Researcher: The binder covers a helix, the loop after it and a nearby strand on a RusA family crossover junction endodeoxyribonuclease from Mycobacteriales.

The target sequence is MAAFAAMAGRPIFTGAIDVTLNFVLPRPKSTPKTRTPAATKRPDLDKLERACLDALTNVVFGDDSQVISLTGYKRIAQIGETAGVHIQIEADA

The starting nanobody is QVQLVESGGGLVQAGGSLRLSCAASRSMSNILKIGWYRQAPGKQRELVADITNYGETRYADSVKGRFTIARDNAKNTAYLQMNSLKPEDTAVYYCNALENDGSLYLLWGQGTQVTVSS

Co-folded model of the target and the binder:
């Protein structure tokens, strides 16, 4: 089985990487229409990070042990903002 | 950023089948991986199946042999065929895509309820 196919023939990251994850969570229905509260309820940030790294495996990198720096943030989406995760990855060496 | 709309969920008896669809709002050529996660009440969200832009698939052990994932790039849609459904498959199923359109984003749909009655 092909281990990792690079997009457009380029290799996936094969060495140490720094990963930054910005989680934008959907607004709960109970959220005020006039402000955005802090994301202080489940899911926990560390569980979000684990799920995201699993999604990147075999596409961006082969093994999450390659991640030597992981920075994560979570917040509730602003009104009209699409929920999701912004992902930044940089080779460390 | 791509937007994802799930459909095909519902109520089904054990042993039955459902086919989930996840329609992407723009070309799937930039979607590196697309698939489904599910979350039952009181449980963590878990991977069900995904498929990469080069055709590699993953399945949770609990669904292997019963579920099949496919992507149809011409229709900008991914499908999850769920056969031999069991009550433990009851969950909200979320479509999930990893998109690279110059920036790398991981995006979820709103979820579709699948309920399997005994």
């Amino acid at each position: 089985m092909a281990a990792f196919a690079a997009m457009a023939g380029r290799p996936i990251f094969t060495g140490a990487i720094d990963v930054t994850l910005n989680f934008v969570l959907p607004r709960p229905k109970s959220t005020p229409k006039t402000r955005t509260p802090a994301a202080t309820k489940r899911p926990d940030l560390d569980k979000l990070e684990r799920a995201c790294l699993d999604a990147l495996t075999n596409v961006v990198f082969g093994d999450d042990s390659q991640v030597i720096s992981l920075t994560g943030y979570k917040r509730i989406a602003q009104i009209g903002e699409t929920a999701g995760v912004h992902i930044q990855i940089e080779a460390d060496a | 950023q791509v937007q994802l709309v799930e459909s095909g969920g519902g109520l089904v008896q054990a042993g039955g089948s459902l086919r989930l669809s996840c329609a992407a709002s723009r070309s799937m050529s930039n979607i590196l991986k697309i698939g489904w996660y599910r979350q039952a009440p009181g449980k963590q969200r878990e991977l069900v199946a995904d498929i990469t832009n080069y055709g590699e698939t993953r399945y949770a052990d609990s669904v292997k042999g019963r579920f099949t994932i496919a992507r149809d790039n011409a229709k900008n849609t991914a499908y999850l065929q769920m056969n031999s459904l069991k009550p433990e498959d009851t969950a909200v199923y979320y479509c999930n895509a990893l998109e690279n359109d110059g920036s790398l984003y991981l995006l979820w749909g709103q979820g579709t309820q699948v309920t399997v009655s005994s």

How do they meet?

Modeller: Every structure and change in binding here is a prediction, not a measurement. Numbering runs sequentially along each chain, without an antibody scheme. In CDR3, the backbones of L104 and L106 hydrogen-bond to the target's strand at I87 and V85, while Y105 lies against its H86. The binder's L32, K33 and L98 gather around the target's V59, and CDR2 reaches the target backbone at D54 and N58. Framework residues Q44 and W108 rest on the target's K47 and V85.

Researcher: The first round is E56->W in CDR2, where the glutamate only grazes the target's N58. What happens?

Modeller: It scores below the starting design, which remains our working design. The tryptophan finds no lasting contact, so it probably adds bulk with nothing to bury it against.

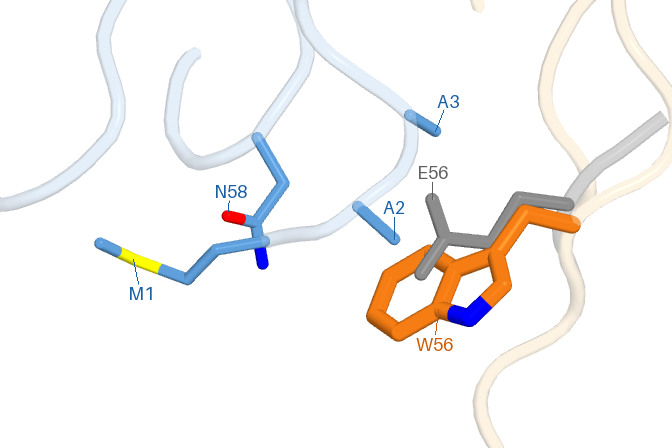
E56->W near the target's M1, A2, A3 and N58, with the old side chain gray, the new one orange and target residues blue. These views use one predicted model apiece and draw its polar contacts as dashes; the description keeps to bonds found in a majority of the models.

Researcher: What about L106->I in CDR3? That leucine sits against the target's C52, A55 and V85.

Modeller: It is predicted to bind worse and is dropped. No reliable binding arrangement emerges. Isoleucine branches right beside the backbone, which may fit poorly between the target's helix and strand.

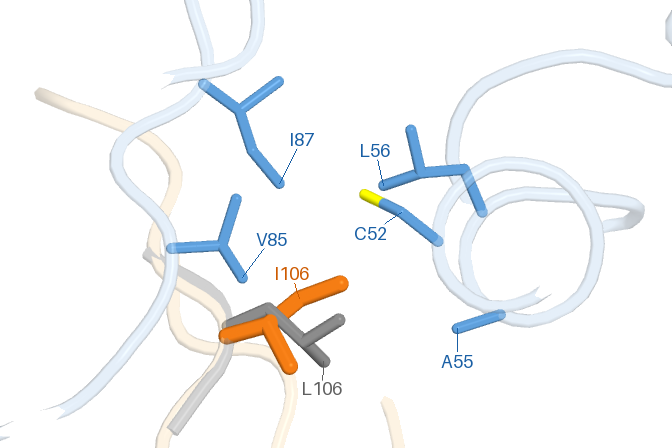
L106->I with the target's C52, A55, L56, V85 and I87.

Researcher: And L106->M, at the same site?

Modeller: That is superior by the score and becomes the working design. Methionine keeps the leucine's contacts, including the backbone bond to V85, although the binder's K33 loses its bond to the target's T57. A flexible, unbranched chain may settle more easily into this hydrophobic space.

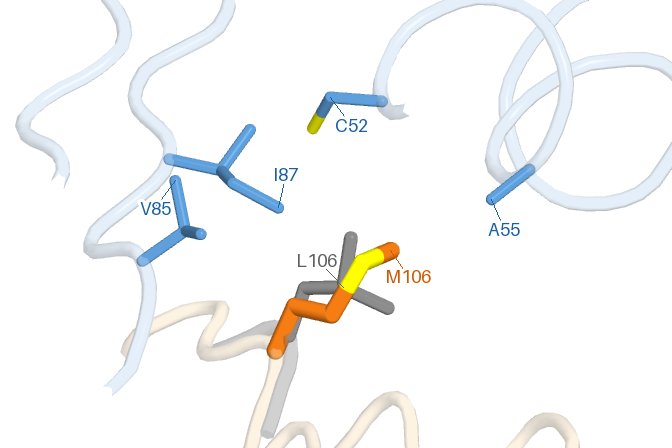
L106->M with the target's C52, A55, V85 and I87.

Researcher: Next comes L98->F + L104->F in CDR3. L98 touches the target's L56 and V59, and L104 lies on its I87.

Modeller: The pair is predicted to be severely damaging, so both leucines stay. The binder has no dependable placement. The rings may crowd this patch, but neither can be blamed individually.

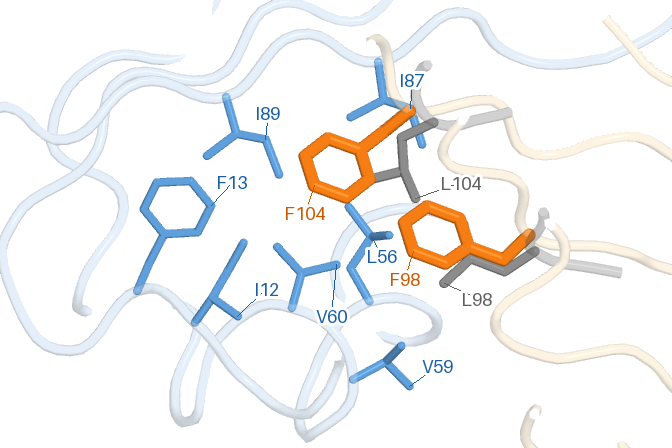
L98->F + L104->F amid the target's F13, L56, V59, V60, I87 and I89.

Researcher: In CDR1, L32 rests on the target's F4 and V59. How does L32->V fare?

Modeller: It is predicted to be tolerated, without gain, and is not kept. Valine only skims V59, and the binder shifts. L104 reaches the target's I89 and Y105 bonds to the backbone of its T82 and A83, while L98 and M106 lose some packing. These changes may cancel.

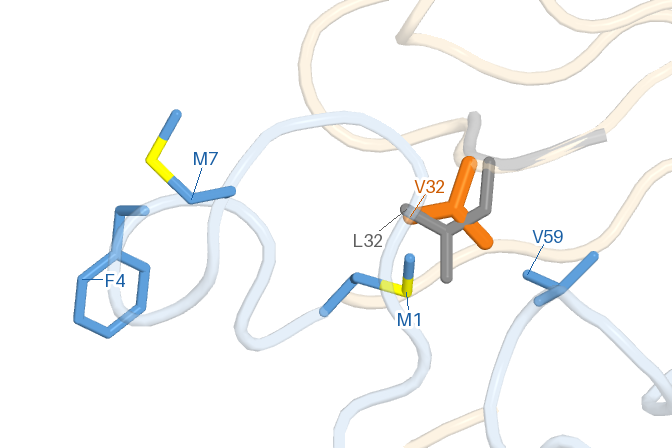
L32->V with the target's M1, F4, M7 and V59.

Researcher: What of M106->V, replacing the methionine against the target's C52, A55 and V85?

Modeller: It scores far below the working design, and methionine stays. No convincing complex forms in the model. Valine branches early like isoleucine and is shorter still, suggesting that this site needs reach and a slim base.

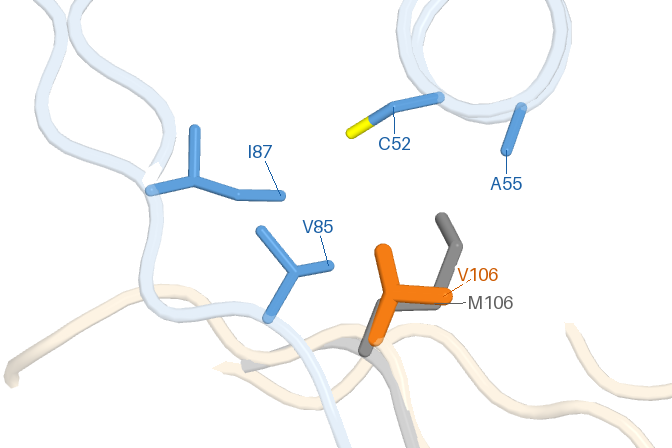
M106->V with the target's C52, A55, V85 and I87.

Researcher: Now take E56->L + N100->L. E56 has no stable contact at this stage, and N100 in CDR3 just brushes the target's F4.

Modeller: Together they are predicted to be advantageous, and both are carried forward. The binder's L56 merely grazes the target's N58, while L100 leans on its R10, and S103 gains a hydrogen bond and packing with its H86. Leucine may suit the nonpolar stem of that arginine, but the credit cannot be divided.

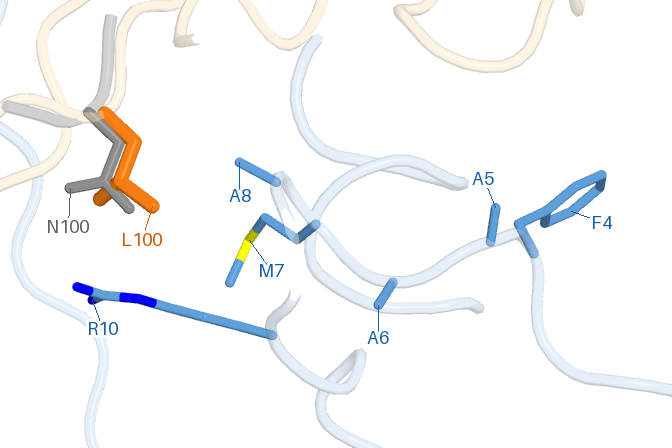
N100->L beside the target's loop, including F4, M7 and R10.

Researcher: How about R58->L + Y105->D? R58 in CDR2 now lightly touches the target's D54 and A55, and Y105 covers its H86.

Modeller: The variant is predicted to bind much worse and is set aside. Its position on the target is uncertain. Losing the ring over H86 could be costly, as could losing an arginine able to donate hydrogen bonds.

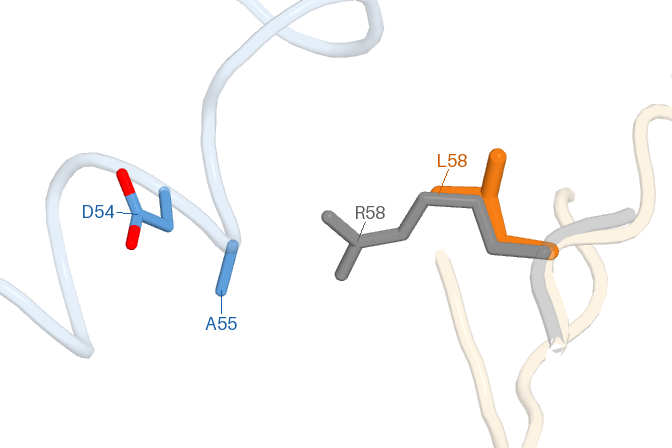
R58->L near the target's D54 and A55, with the variant overlaid on the earlier design's pose.

Researcher: And Y105->W alone, again replacing the ring on the target's H86?

Modeller: It is predicted to be helpful and joins the working design. Tryptophan spreads across the target's G84, V85 and H86, and the binder's Y54 picks up G9. The broader ring probably covers more of the strand, where glycine leaves the backbone accessible.

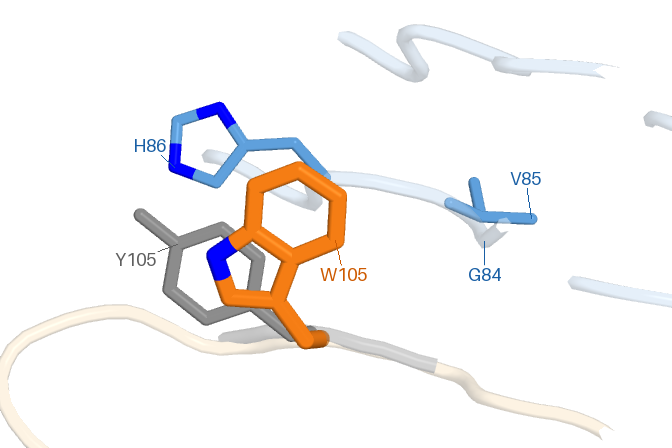
Y105->W with the target's G84, V85 and H86.

Researcher: Consider K33->L + L107->I. K33 in CDR1 bonds to the target's A55 backbone and touches A55 and V59. L107 in CDR3 skims its T82, A83 and G84.

Modeller: They score about level with the working design and are not adopted. L33 keeps the packing without the bond, and I107 remains peripheral. The binder's R58 gains backbone bonds to the target's D54, A55 and T57, perhaps offsetting packing lost by Y54, L98 and W105.

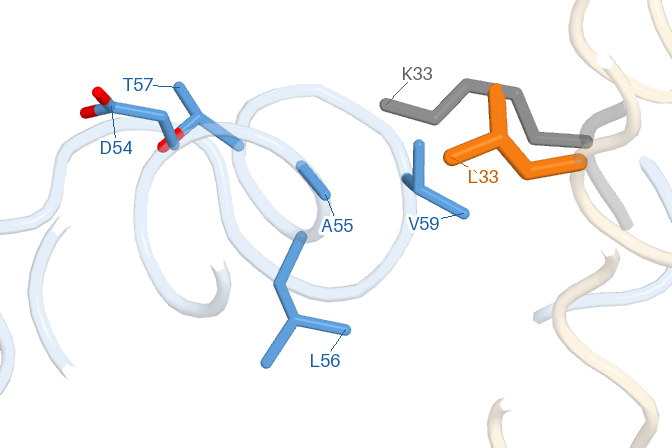
K33->L with the target's D54, A55, L56, T57 and V59.

Researcher: What about L100->P + L104->I? Both leucines now touch the target's F4, and L104 also holds its I87.

Modeller: This pair is inferior by the score, so the leucines remain. Proline makes no lasting contact, and isoleucine keeps I87 but loses F4. The binder's Y54 and M106 also shed some packing. Uncovering F4 may be the cost, or proline may constrain the loop.

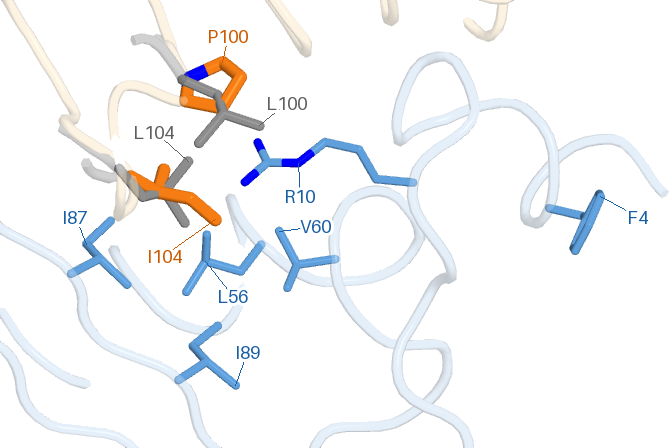
L100->P + L104->I with the target's F4, R10, L56, V60, I87 and I89.

Researcher: Then there is G102->H + M106->F. G102 in CDR3 has no steady partner, while M106 touches the target's C52, A55, V85 and I87.

Modeller: That is predicted to be very harmful and is discarded. Histidine finds no partner either. Phenylalanine keeps A55, V85 and the backbone bond but loses C52 and I87. A rigid ring may not enter as deeply as methionine, though replacing glycine could also strain the loop.

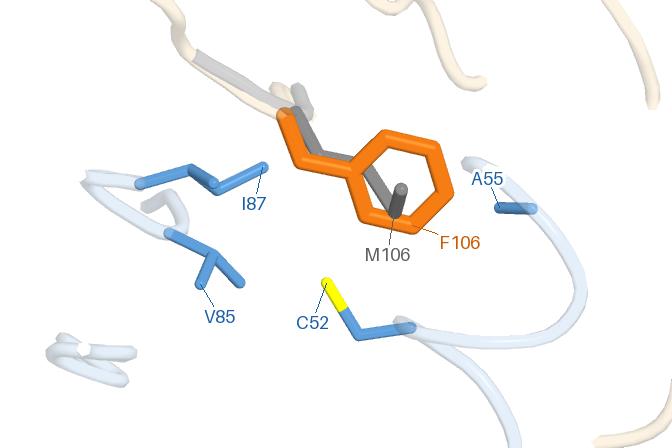
M106->F with the target's C52, A55, V85 and I87.

Researcher: In CDR2, Y54 lies on the target's A8 and G9 and bonds to its N58 backbone. What does Y54->F do?

Modeller: It is predicted to bind worse, so tyrosine stays. The ring now rests on the target's M7 and A8 without the N58 bond, and the binder's M106 loses I87. This site may prefer a side chain with a polar tip.

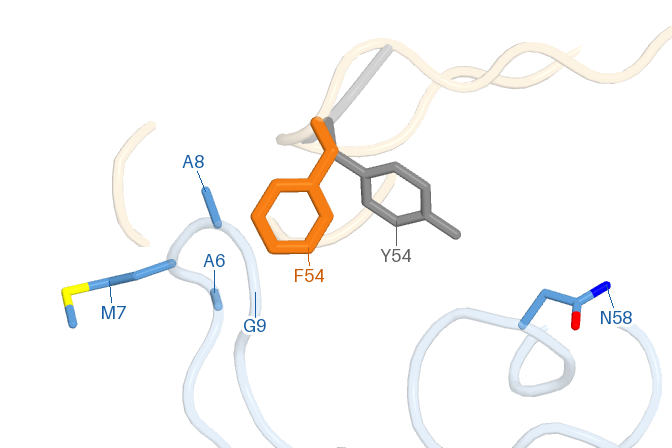
Y54->F with the target's A6, M7, A8, G9 and N58.

Researcher: And L98->M, where leucine meets the target's L56 and V59?

Modeller: It is predicted to be harmless but no better, and is not retained. Methionine keeps both contacts and adds A55, while the binder's S103 loses its bond to H86. Either aliphatic chain seems adequate for this patch.

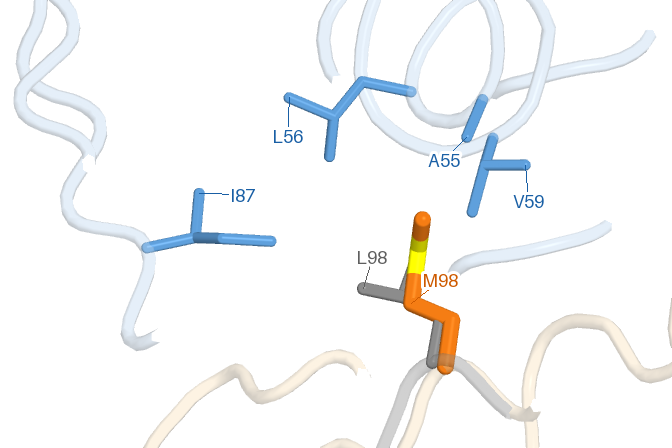
L98->M with the target's A55, L56, V59 and I87.

Researcher: Next is L32->P + Y54->D. L32 touches the target's V59, and Y54 has its contacts with A8, G9 and N58.

Modeller: The pair scores below the working design and is dropped. Proline touches the target's A6 and V59, and the binder's N53 gains M7, but aspartate keeps only A8. It may be too short for this site, though the proline could also be responsible.

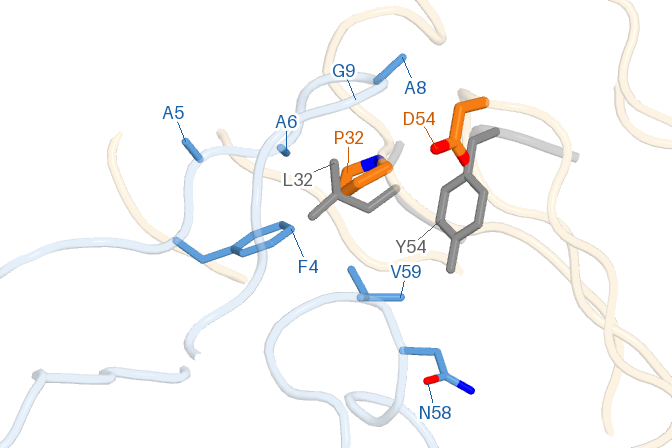
L32->P + Y54->D with the target's F4, A6, A8, G9, N58 and V59.

Researcher: What happens with L107->W, where leucine has only glancing contact with the target's T82, A83 and G84?

Modeller: It is far inferior by the score, and leucine stays. Tryptophan does press against those residues, while the binder's S103 loses its bond to H86. The contacts do not readily explain so large a drop.

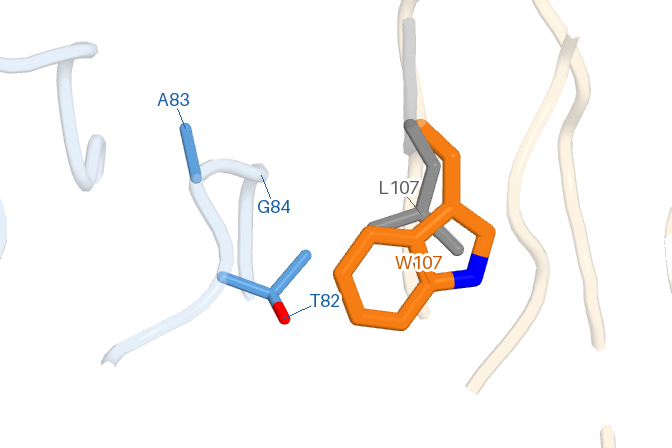
L107->W with the target's T82, A83 and G84.

Researcher: How does K33->N + S103->E fare? K33 bonds to the target's A55 and touches A55 and V59, while S103 in CDR3 bonds to its H86.

Modeller: The pair is predicted to bind better and enters the working design. N33 keeps only V59, while E103 both bonds to H86 and lies against it. The binder's R58 gains bonds to the target's A55 and T57 backbone, and L32 moves from V59 to F4. Glutamate may suit the histidine, and a shorter residue 33 may give R58 room, but neither replacement is isolated.

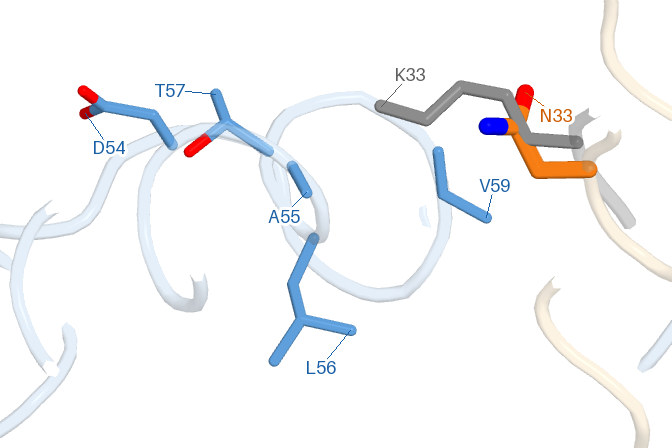
K33->N with the target's D54, A55, L56, T57 and V59.

Researcher: And Y54->E? The tyrosine currently touches the target's G9 and bonds to its N58 backbone.

Modeller: It is predicted to be tolerated, with no real change, so tyrosine is kept. Glutamate lies along the target's A8 and G9 without the N58 bond. That bond therefore looks dispensable, and length with a polar end may be enough.

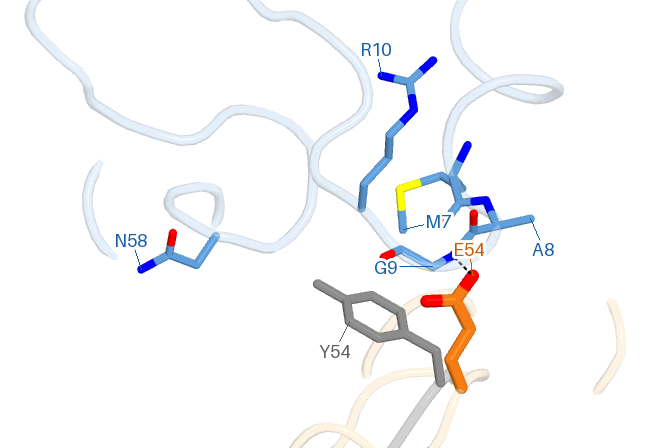
Y54->E with the target's M7, A8, G9, R10 and N58.

Researcher: Which design is best overall?

Modeller: The one carrying K33->N + E56->L + N100->L + S103->E + Y105->W + L106->M. It is predicted to bind far better than the starting nanobody, with a confidently modelled interface.

Its sequence is QVQLVESGGGLVQAGGSLRLSCAASRSMSNILNIGWYRQAPGKQRELVADITNYGLTRYADSVKGRFTIARDNAKNTAYLQMNSLKPEDTAVYYCNALELDGELWMLWGQGTQVTVSS

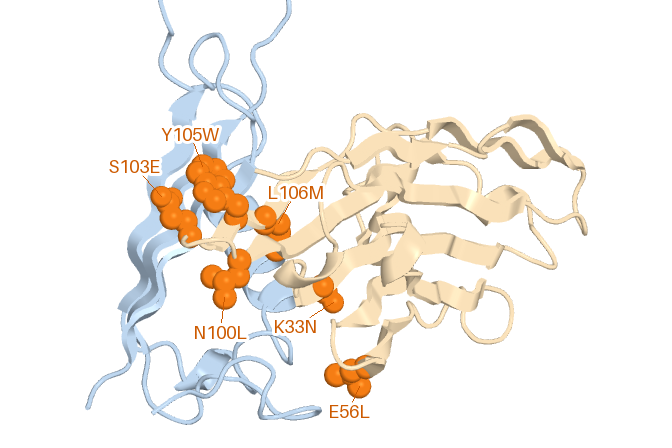
The whole final complex, with the target pale blue, the binder pale orange and side chains that differ from the start as orange spheres.

Researcher: So what does this target want from a binder?

Modeller: The predictions favor a CDR3 whose backbone pairs with the target's V85 and I87 through binder positions 106 and 104. They favor flexible methionine at 106 against the target's C52, A55 and V85, and broad tryptophan at 105 over its V24 and G84 to H86. Leucine suits 104, and leucine or methionine suits 98, beside the target's L56 and V59.

Around that core, the favored design has leucines at 32 and 100 on the target's F4, asparagine at 33 on its V59, and glutamate at 103 on its H86, although the last three each arrive with another replacement. R58 bonds to the target backbone at D54, A55 and T57, and binder position 54 seems to prefer a long side chain with a polar tip.

The predictions argue against isoleucine or valine at binder position 106, phenylalanine at 54, and tryptophan at 56 or 107. Phenylalanine at 98, 104 or 106, proline at 32 or 100, and aspartate at 54 or 105 are also suspect, though each appears only in a paired replacement.